Designing a minibinder against internal virion protein A

Our starting design is a 78-residue minibinder that rests against internal virion protein A, mainly through its N-terminal loop and first helix.

Target sequence: MITFTDLREAGTEQTLAWLTALSENLRPSDRDEIAATHDLDPLLSLTTSVMLSDMAWIIHADGAPVAVFGCASSGCPGSGLVWMMGTPAMDVRPTALGIARATLPYLRRMHALYPCLWNHIDARNEKSMTWLRWSGFRLLEAHPEHGRERRLFFTFARYDPHV

Starting binder sequence: MKLKIKYGGKISSIKNSDLFKELMKLYNVYVYVVDEDGNETPLEIREDDDIDELQAKYELISLDLDGGDIILRFKKKD

Backbone model:
């Protein structure tokens, strides 16, 4: 059973407990992407992401936290940065497809703030690229020397389909 | 994919001040005010201080993560 908890409404202690748990069991692909762009502290990355987000949710599968995602301002009106990180449990069938379908209403809520949702993704992060594809994002331009490790990243975007 | 933290660009304000207070217990947080000439003046922030009050007067312009340190830079609002 896939459920979502709104971190704008959750208690701070519970939020930190969930983010700590996620940080201790991040998918290798998400951990590698964090390392490519800045410091190797996953808990700091997750907490700052939530702290800056206009909207953020924990995804639970069968009562366990398996992912966190949200959106924040990009600095440009009409566009927002979308982000998502999780544990290997979010990628196990049949959970992976169920999560992709269940997040669509939440992407719709984000589009109420940001007609364009975008970000960069590490080309090595195949699990997240699969989720992007299932969720209606498109890969755009390549950045061959992105981040402190100078790795191939792609820009990706989703435009509000109801505009 | 992770949230992009952008130097020198507009970024979101801190939206969850209670989570920020918890981060201050776990990490060193350094705050600077940047003037019109680009000079940085340290601003002492205490554990009890309300980041929402700071953000009422100042606009967050950068957030840097450095080896477990959090470096925040603000400018005065117009």
């Amino acid at each position: 059973m896939i459920t979502f908890t709104d971190l704008r409404e959750a208690g701070t202690e519970q939020t930190l407990a969930w983010l700590t748990a996620l940080s201790e069991n991040l998918r290798p692909s998400d951990r590698d992407e964090i390392a490519a762009t800045h410091d190797l502290d996953p808990l700091l990355s997750l907490t700052t992401s939530v702290m800056l987000s206009d909207m953020a949710w924990i995804i639970h599968a069968d009562g366990a936290p398996v992912a966190v995602f949200g959106c924040a301002s990009s600095g440009c009106p009409g566009s927002g940065l979308v982000w998502m990180m999780g544990t290997p449990a979010m990628d196990v069938r049949p959970t992976a497809l169920g999560i992709a379908r269940a997040t669509l209403p939440y992407l719709r809520r984000m589009h109420a703030l940001y007609p364009c949702l975008w970000n960069h993704i590490d080309a090595r992060n195949e699990k997240s690229m699969t989720w992007l594809r299932w969720s209606g994002f498109r890969l755009l331009e390549a950045h061959p020397e992105h981040g402190r490790e100078r790795r191939l990243f792609f820009t990706f975007a989703r435009y509000d389909p109801h505009v | 994919m992770k949230l992009k933290i952008k130097y020198g660009g507009k970024i979101s304000s801190i939206k969850n001040s209670d989570l920020f207070k918890e981060l201050m217990k776990l990490y060193n947080v350094y705050v600077y005010v940047v003037d019109e000439d680009g000079n940085e003046t340290p601003l002492e922030i205490r554990e009890d201080d309300d980041i929402d009050e700071l953000q009422a007067k100042y606009e967050l312009i950068s957030l840097d993560l450095d080896g477990g340190d959090i470096i925040l830079r603000f400018k005065k609002k117009d």

The structures and binding outcomes here are all predictions, with no experimental measurements behind them.

Binder M1 nestles among target W83, I121, W131, L132 and F156 and pairs its backbone with target M84. Binder K2 hydrogen-bonds to target E33, H38 and N119, and binder L3 lies against target A72, L81 and W83. Further along, binder I14, L19, F20 and L23 gather around target M51, binder K15 forms a salt bridge with target D54, and binder Y27, L65 and I70 cover target L44.

1. What is the expected binding outcome of M1V, S13M and K15F? Probably greatly diminished binding. Binder V1 has no stable hold on the hydrophobic pocket that methionine fills, while M13 only grazes the target. Binder F15 gives up both the salt bridge to target D54 and a backbone hydrogen bond to target M51. Either lost anchor could explain the drop, and we keep the starting design.

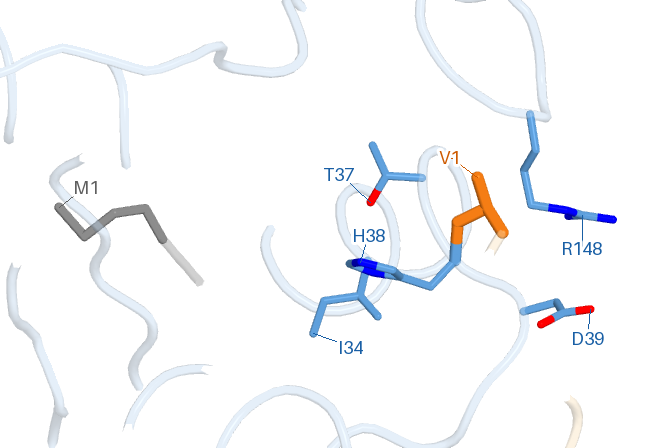
M1V is shown with the old binder laid onto the new pose near target I34, T37 and H38, with the old side chain gray, the new one orange and target residues blue. Here and below, any dashes link polar atoms that lie close in one sampled model; the text counts only contacts that most of the models share.

2. What happens to affinity when I5V, K15R and N16A enter the binder's loop? Predicted affinity falls. Binder R15 preserves the salt bridge and backbone bond, and V5 is as peripheral as the isoleucine it replaces. Binder A16 still touches target M51 but loses its backbone hydrogen bond there, a plausible cost that this round cannot isolate.

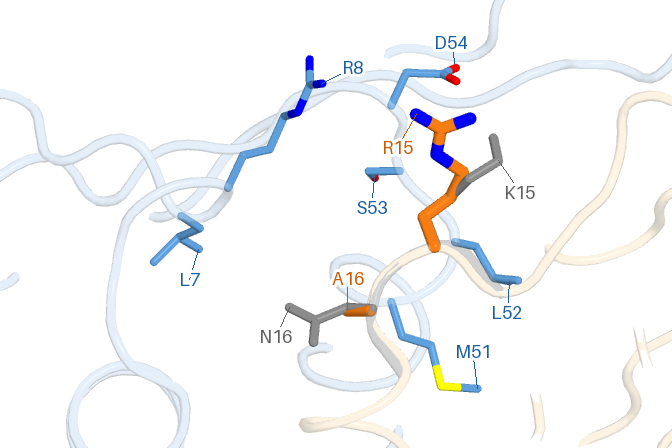
K15R and N16A appear beside target M51, L52, S53 and D54.

3. How does the variant with S12F and L65Q bind compared with the best design so far? It is predicted to bind more tightly. On the binder's third strand, Q65 keeps leucine's contact with target L44, reaches target L40, and hydrogen-bonds to the backbone and side chain of target D41. An amide seems well suited to this partly polar patch. Binder F12 stays against target L52 without serine's hydrogen bond. We cannot divide the credit, and both replacements carry forward.

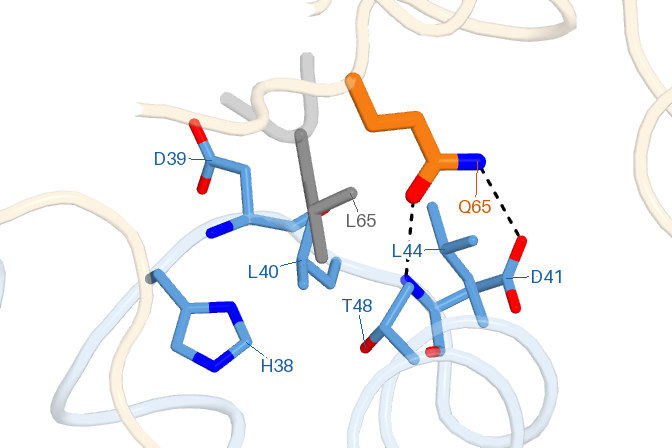
L65Q is shown with target L40, D41 and L44.

4. Do M1I and K10Q improve complementarity at the interface? No, modelled binding is about unchanged. Binder I1 occupies the hydrophobic pocket and keeps the backbone bond to target M84, suggesting that another sizeable nonpolar side chain can serve. Binder position 10 only skims the target either way. Neither replacement is kept.

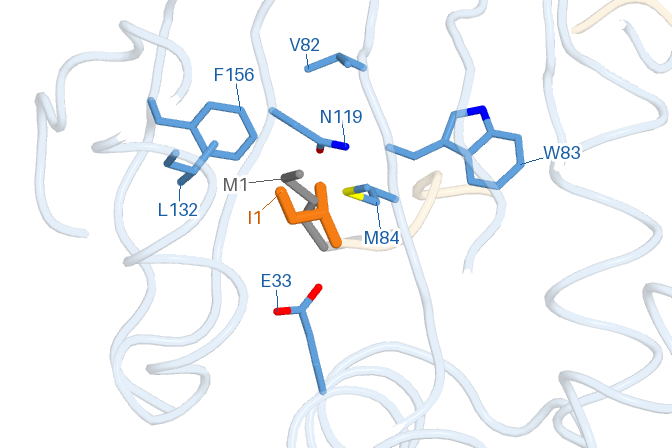
M1I is shown among target W83, M84, L132 and F156.

5. Would you expect K4T with F12L to improve on the best design so far? No, the two designs are predicted to be roughly equal. Binder T4 loses lysine's hydrogen bonds to target H120 and H146, and binder L12 lets go of target L52. Those contacts appear dispensable, although a new one between binder L19 and target T15 may compensate. We stay with the round 3 design.

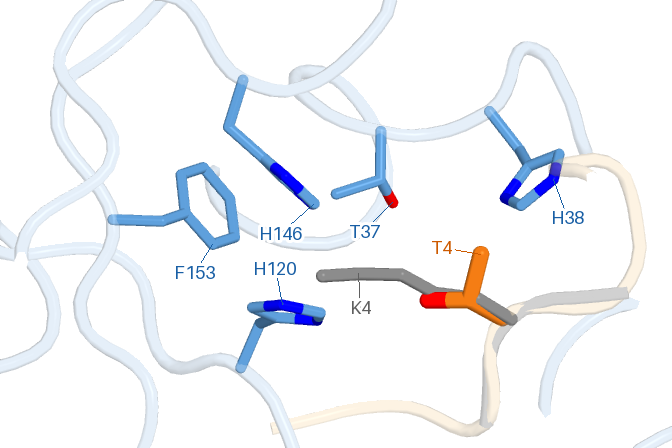
K4T appears with target T37, H120 and H146.

6. What binding outcome should we expect from I5M, K10H and I14Y? Probably much weaker binding. Binder M5 keeps target L52 and adds target T48, binder Y14 still meets target M51, and binder H10 loses only glancing contacts. Elsewhere, binder L23 parts from target M51, but these changes do not readily explain so large a drop.

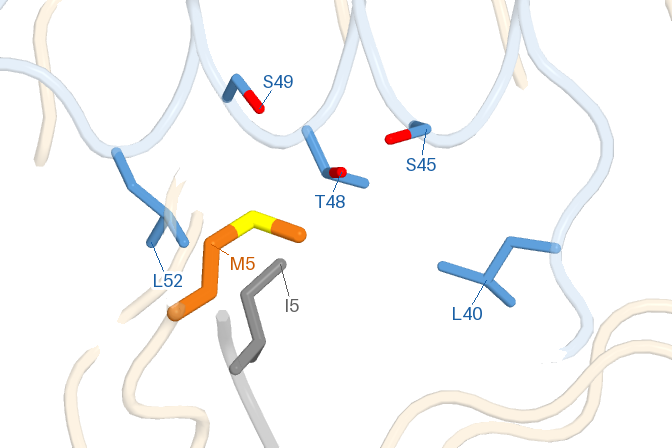
I5M is shown near target T48, S49 and L52.

7. Where does affinity go when we introduce D18F and L60R? Computed affinity falls sharply. In the binder's helix, F18 touches target T12 as aspartate does. On its third strand, R60 loses a faint contact with target L52, and binder I5 also leaves that residue. A charge replacing leucine might disturb local packing, but the contacts alone leave the cause unclear.

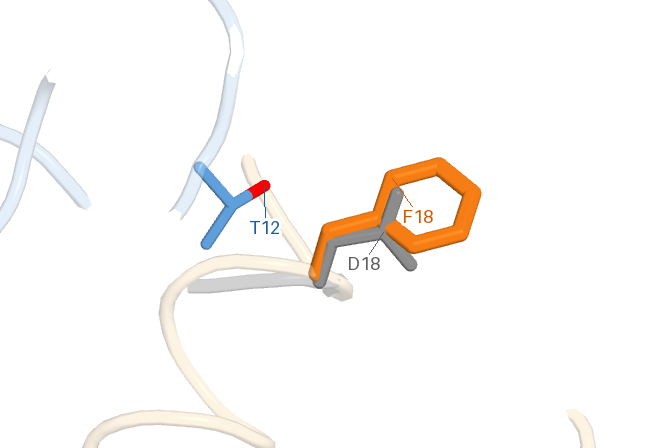
D18F is shown beside target T12.

8. How does the variant with M1D and I70K compare with the best design so far? It binds far more weakly in the prediction. Binder D1 leaves the pocket, and neighbouring K2 loses its hydrogen bonds to target E33 and H38. Binder K70 still rests on target L44. The cost of burying a carboxylate among hydrophobic residues is a likely cause, though the lysine may contribute.

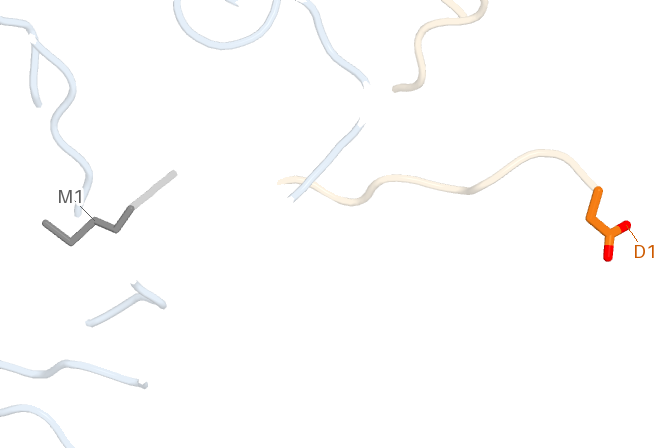
M1D is shown with the old binder laid onto the new pose, with no target residue near enough to draw.

9. Do L3T, L19G and Q65L make a better fit to the target? No, predicted binding is far worse. The variant has no reliable placement, so we can reason only from what is removed: binder L3 against target L81 and W83, binder L19 against target T47, V50 and M51, and binder Q65 bonded to target D41. Since the starting design docks with L65, suspicion falls mainly on the other replacements, and glycine may also loosen the helix.

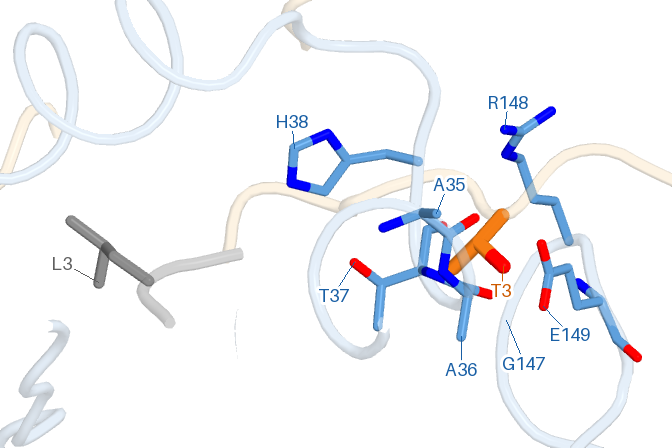
L3T is shown with the variant laid onto the earlier design's pose, near target T37, H38 and R148.

10. Would you call K15E with L19E an improvement on the best design so far? No, it is predicted to be a large step backward. Again, no trustworthy bound arrangement emerges. Presumably binder E15 is repelled by target D54, lysine's partner, while binder E19 brings charge to the largely nonpolar patch at target V50 and M51.

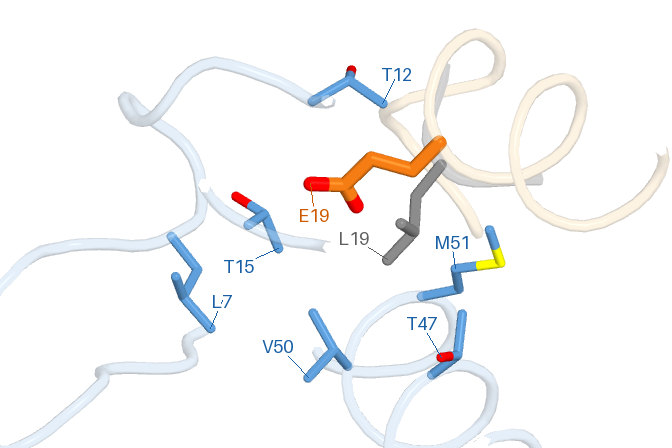
L19E appears with target T47, V50 and M51.

11. What is the likely outcome of L3G, K6Y and Q65V? Probably diminished binding. Binder G3 has no side chain to fill leucine's place, and nearby M1 loses target W83 and F156, suggesting that these loop residues support each other. Binder Y6 gives up lysine's contact with target H38. Binder V65 keeps target L40 and L44, but its side chain cannot hydrogen-bond to target D41.

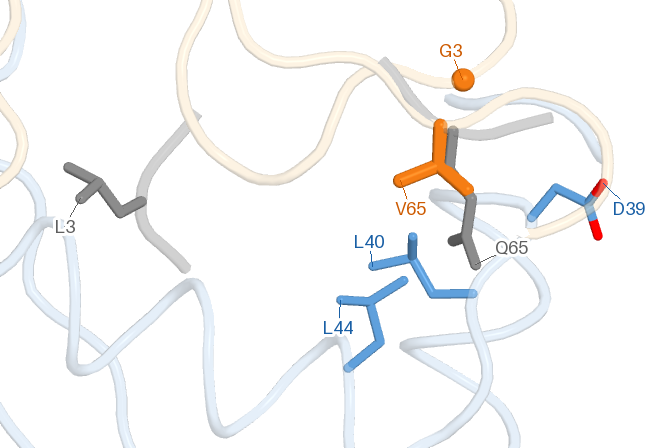
L3G and Q65V are shown with the old binder laid onto the new pose, alongside target D39, L40 and L44.

12. What happens to affinity with K2G, L23F and Y27W? Predicted affinity holds about steady. Binder G2 loses lysine's side-chain contacts but retains the backbone bonds to target E33 and N119, which may be what matters most there. Binder F23 keeps leucine's partners, while binder W27 trades a hydrogen bond to target D41 for contact with target L43 and T47. None of these is carried forward.

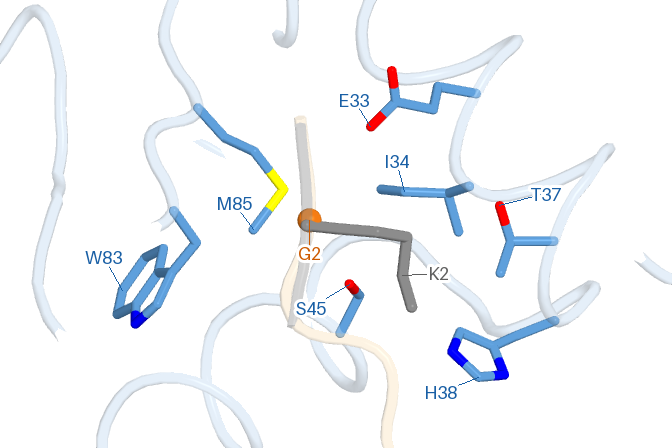
K2G is shown with target E33, I34, T37 and H38.

13. How does the variant with I11L, K15Y and E22L bind relative to the best design so far? It is expected to bind more weakly. Binder Y15 keeps the backbone bond to target M51 but cannot form the salt bridge with target D54. Binder L11 loses only marginal contacts, and binder L22 adds target L16. The missing charge pair is a reasonable suspect, though binder L3 and K4 also shed contacts.

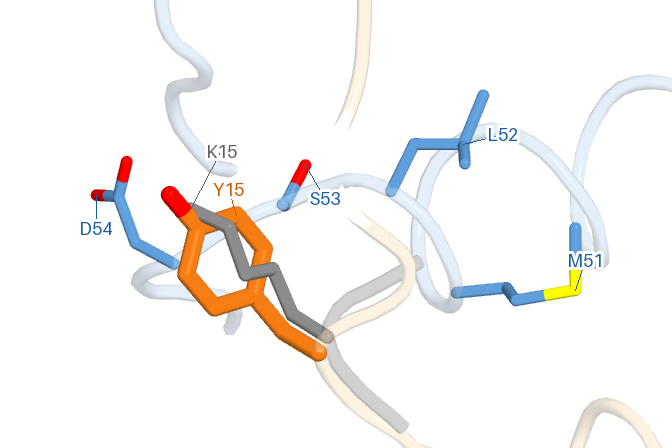
K15Y appears beside target M51, L52, S53 and D54.

14. Do K2V, L23I and D64E improve complementarity? Yes, modelled binding improves. Binder V2 preserves the backbone bonds to target E33 and N119 and lies against target I34, T37 and H38, though without lysine's hydrogen bond to the histidine. Binder I23 retains only target T47, and binder position 64 remains peripheral. The contacts show no clear gain, but valine may favor an extended backbone that suits this site. All three replacements carry forward.

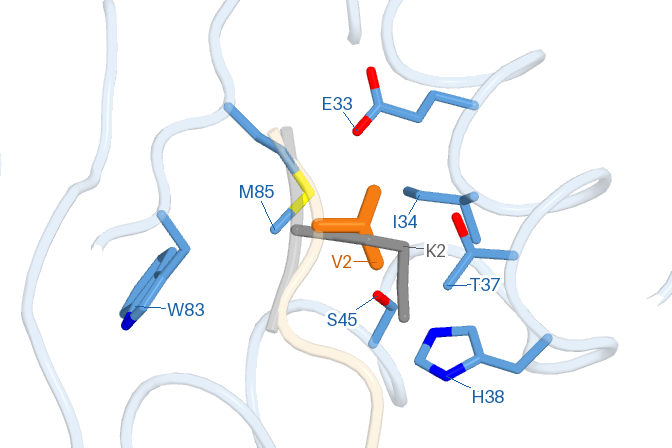
K2V is shown among target E33, I34, T37 and H38.

15. Would you judge E22A, L26M and L63V an advance on the best design so far? No, predicted binding is roughly equal. Binder M26 keeps target L16 and reaches target L43, while the shorter binder V63 draws back from target L40. Binder position 22 hardly engages either way. Small gains and losses may cancel, and we keep the round 14 design.

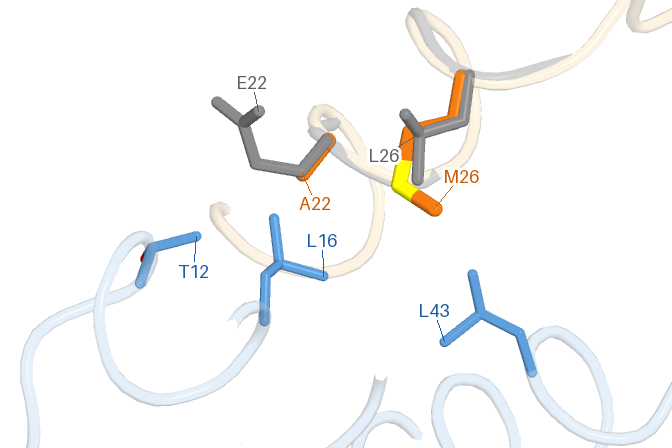
L26M and E22A appear with target T12, L16 and L43.

16. What should we expect from I5F, S13A and E36K? Probably unchanged binding. Binder F5 keeps target L52 and spreads onto target H38, L40 and T48, while binder position 13 still only brushes the surface and position 36 has no lasting contact. Broader contact brings no evident benefit here, and the replacements are set aside.

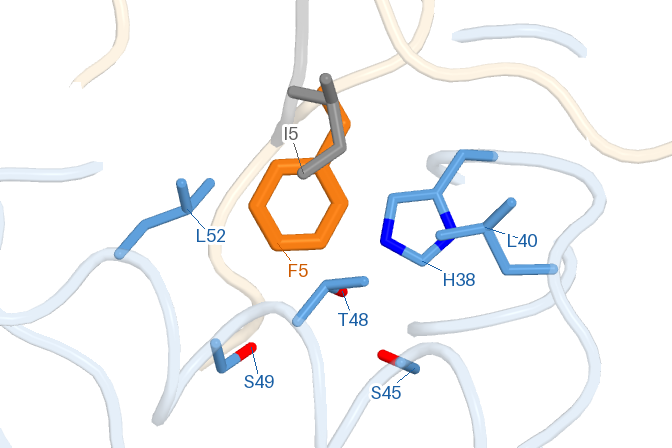
I5F is shown with target H38, L40, T48 and L52.

The best design overall comes from round 14. It carries K2V, S12F, L23I, D64E and L65Q, has a confidently modelled interface, and is predicted to bind far better than the start.

Final binder sequence: MVLKIKYGGKIFSIKNSDLFKEIMKLYNVYVYVVDEDGNETPLEIREDDDIDELQAKYELISLEQDGGDIILRFKKKD

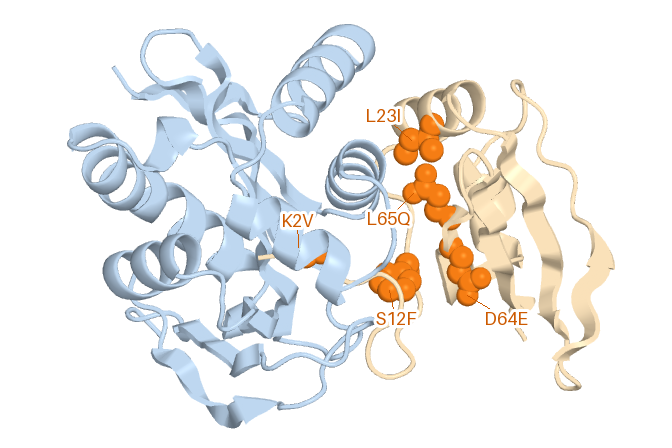
The whole final complex is shown with the target pale blue, the binder pale orange and the side chains that differ from the start as orange spheres.

So what does this target want? Every round combines replacements, so the lessons for single positions are inferences. The predictions favor a hydrophobic N-terminus on the binder: methionine or isoleucine at position 1 for the pocket around target W83 and F156, a residue such as valine at position 2 with its backbone bonded to target E33 and N119, and leucine at position 3. They also favor binder K15 opposite target D54, nonpolar binder I14 and L19 around target M51, and binder Q65 hydrogen-bonded to target D41. Binder positions 4, 12 and 23 appear more forgiving.

The predictions disfavor designs with valine or aspartate at binder position 1, a small or polar residue at 3, glycine or glutamate at 19, or an aromatic or acidic residue at 15. They give no reason to trade any of these anchors for extra contact at the edge of the interface.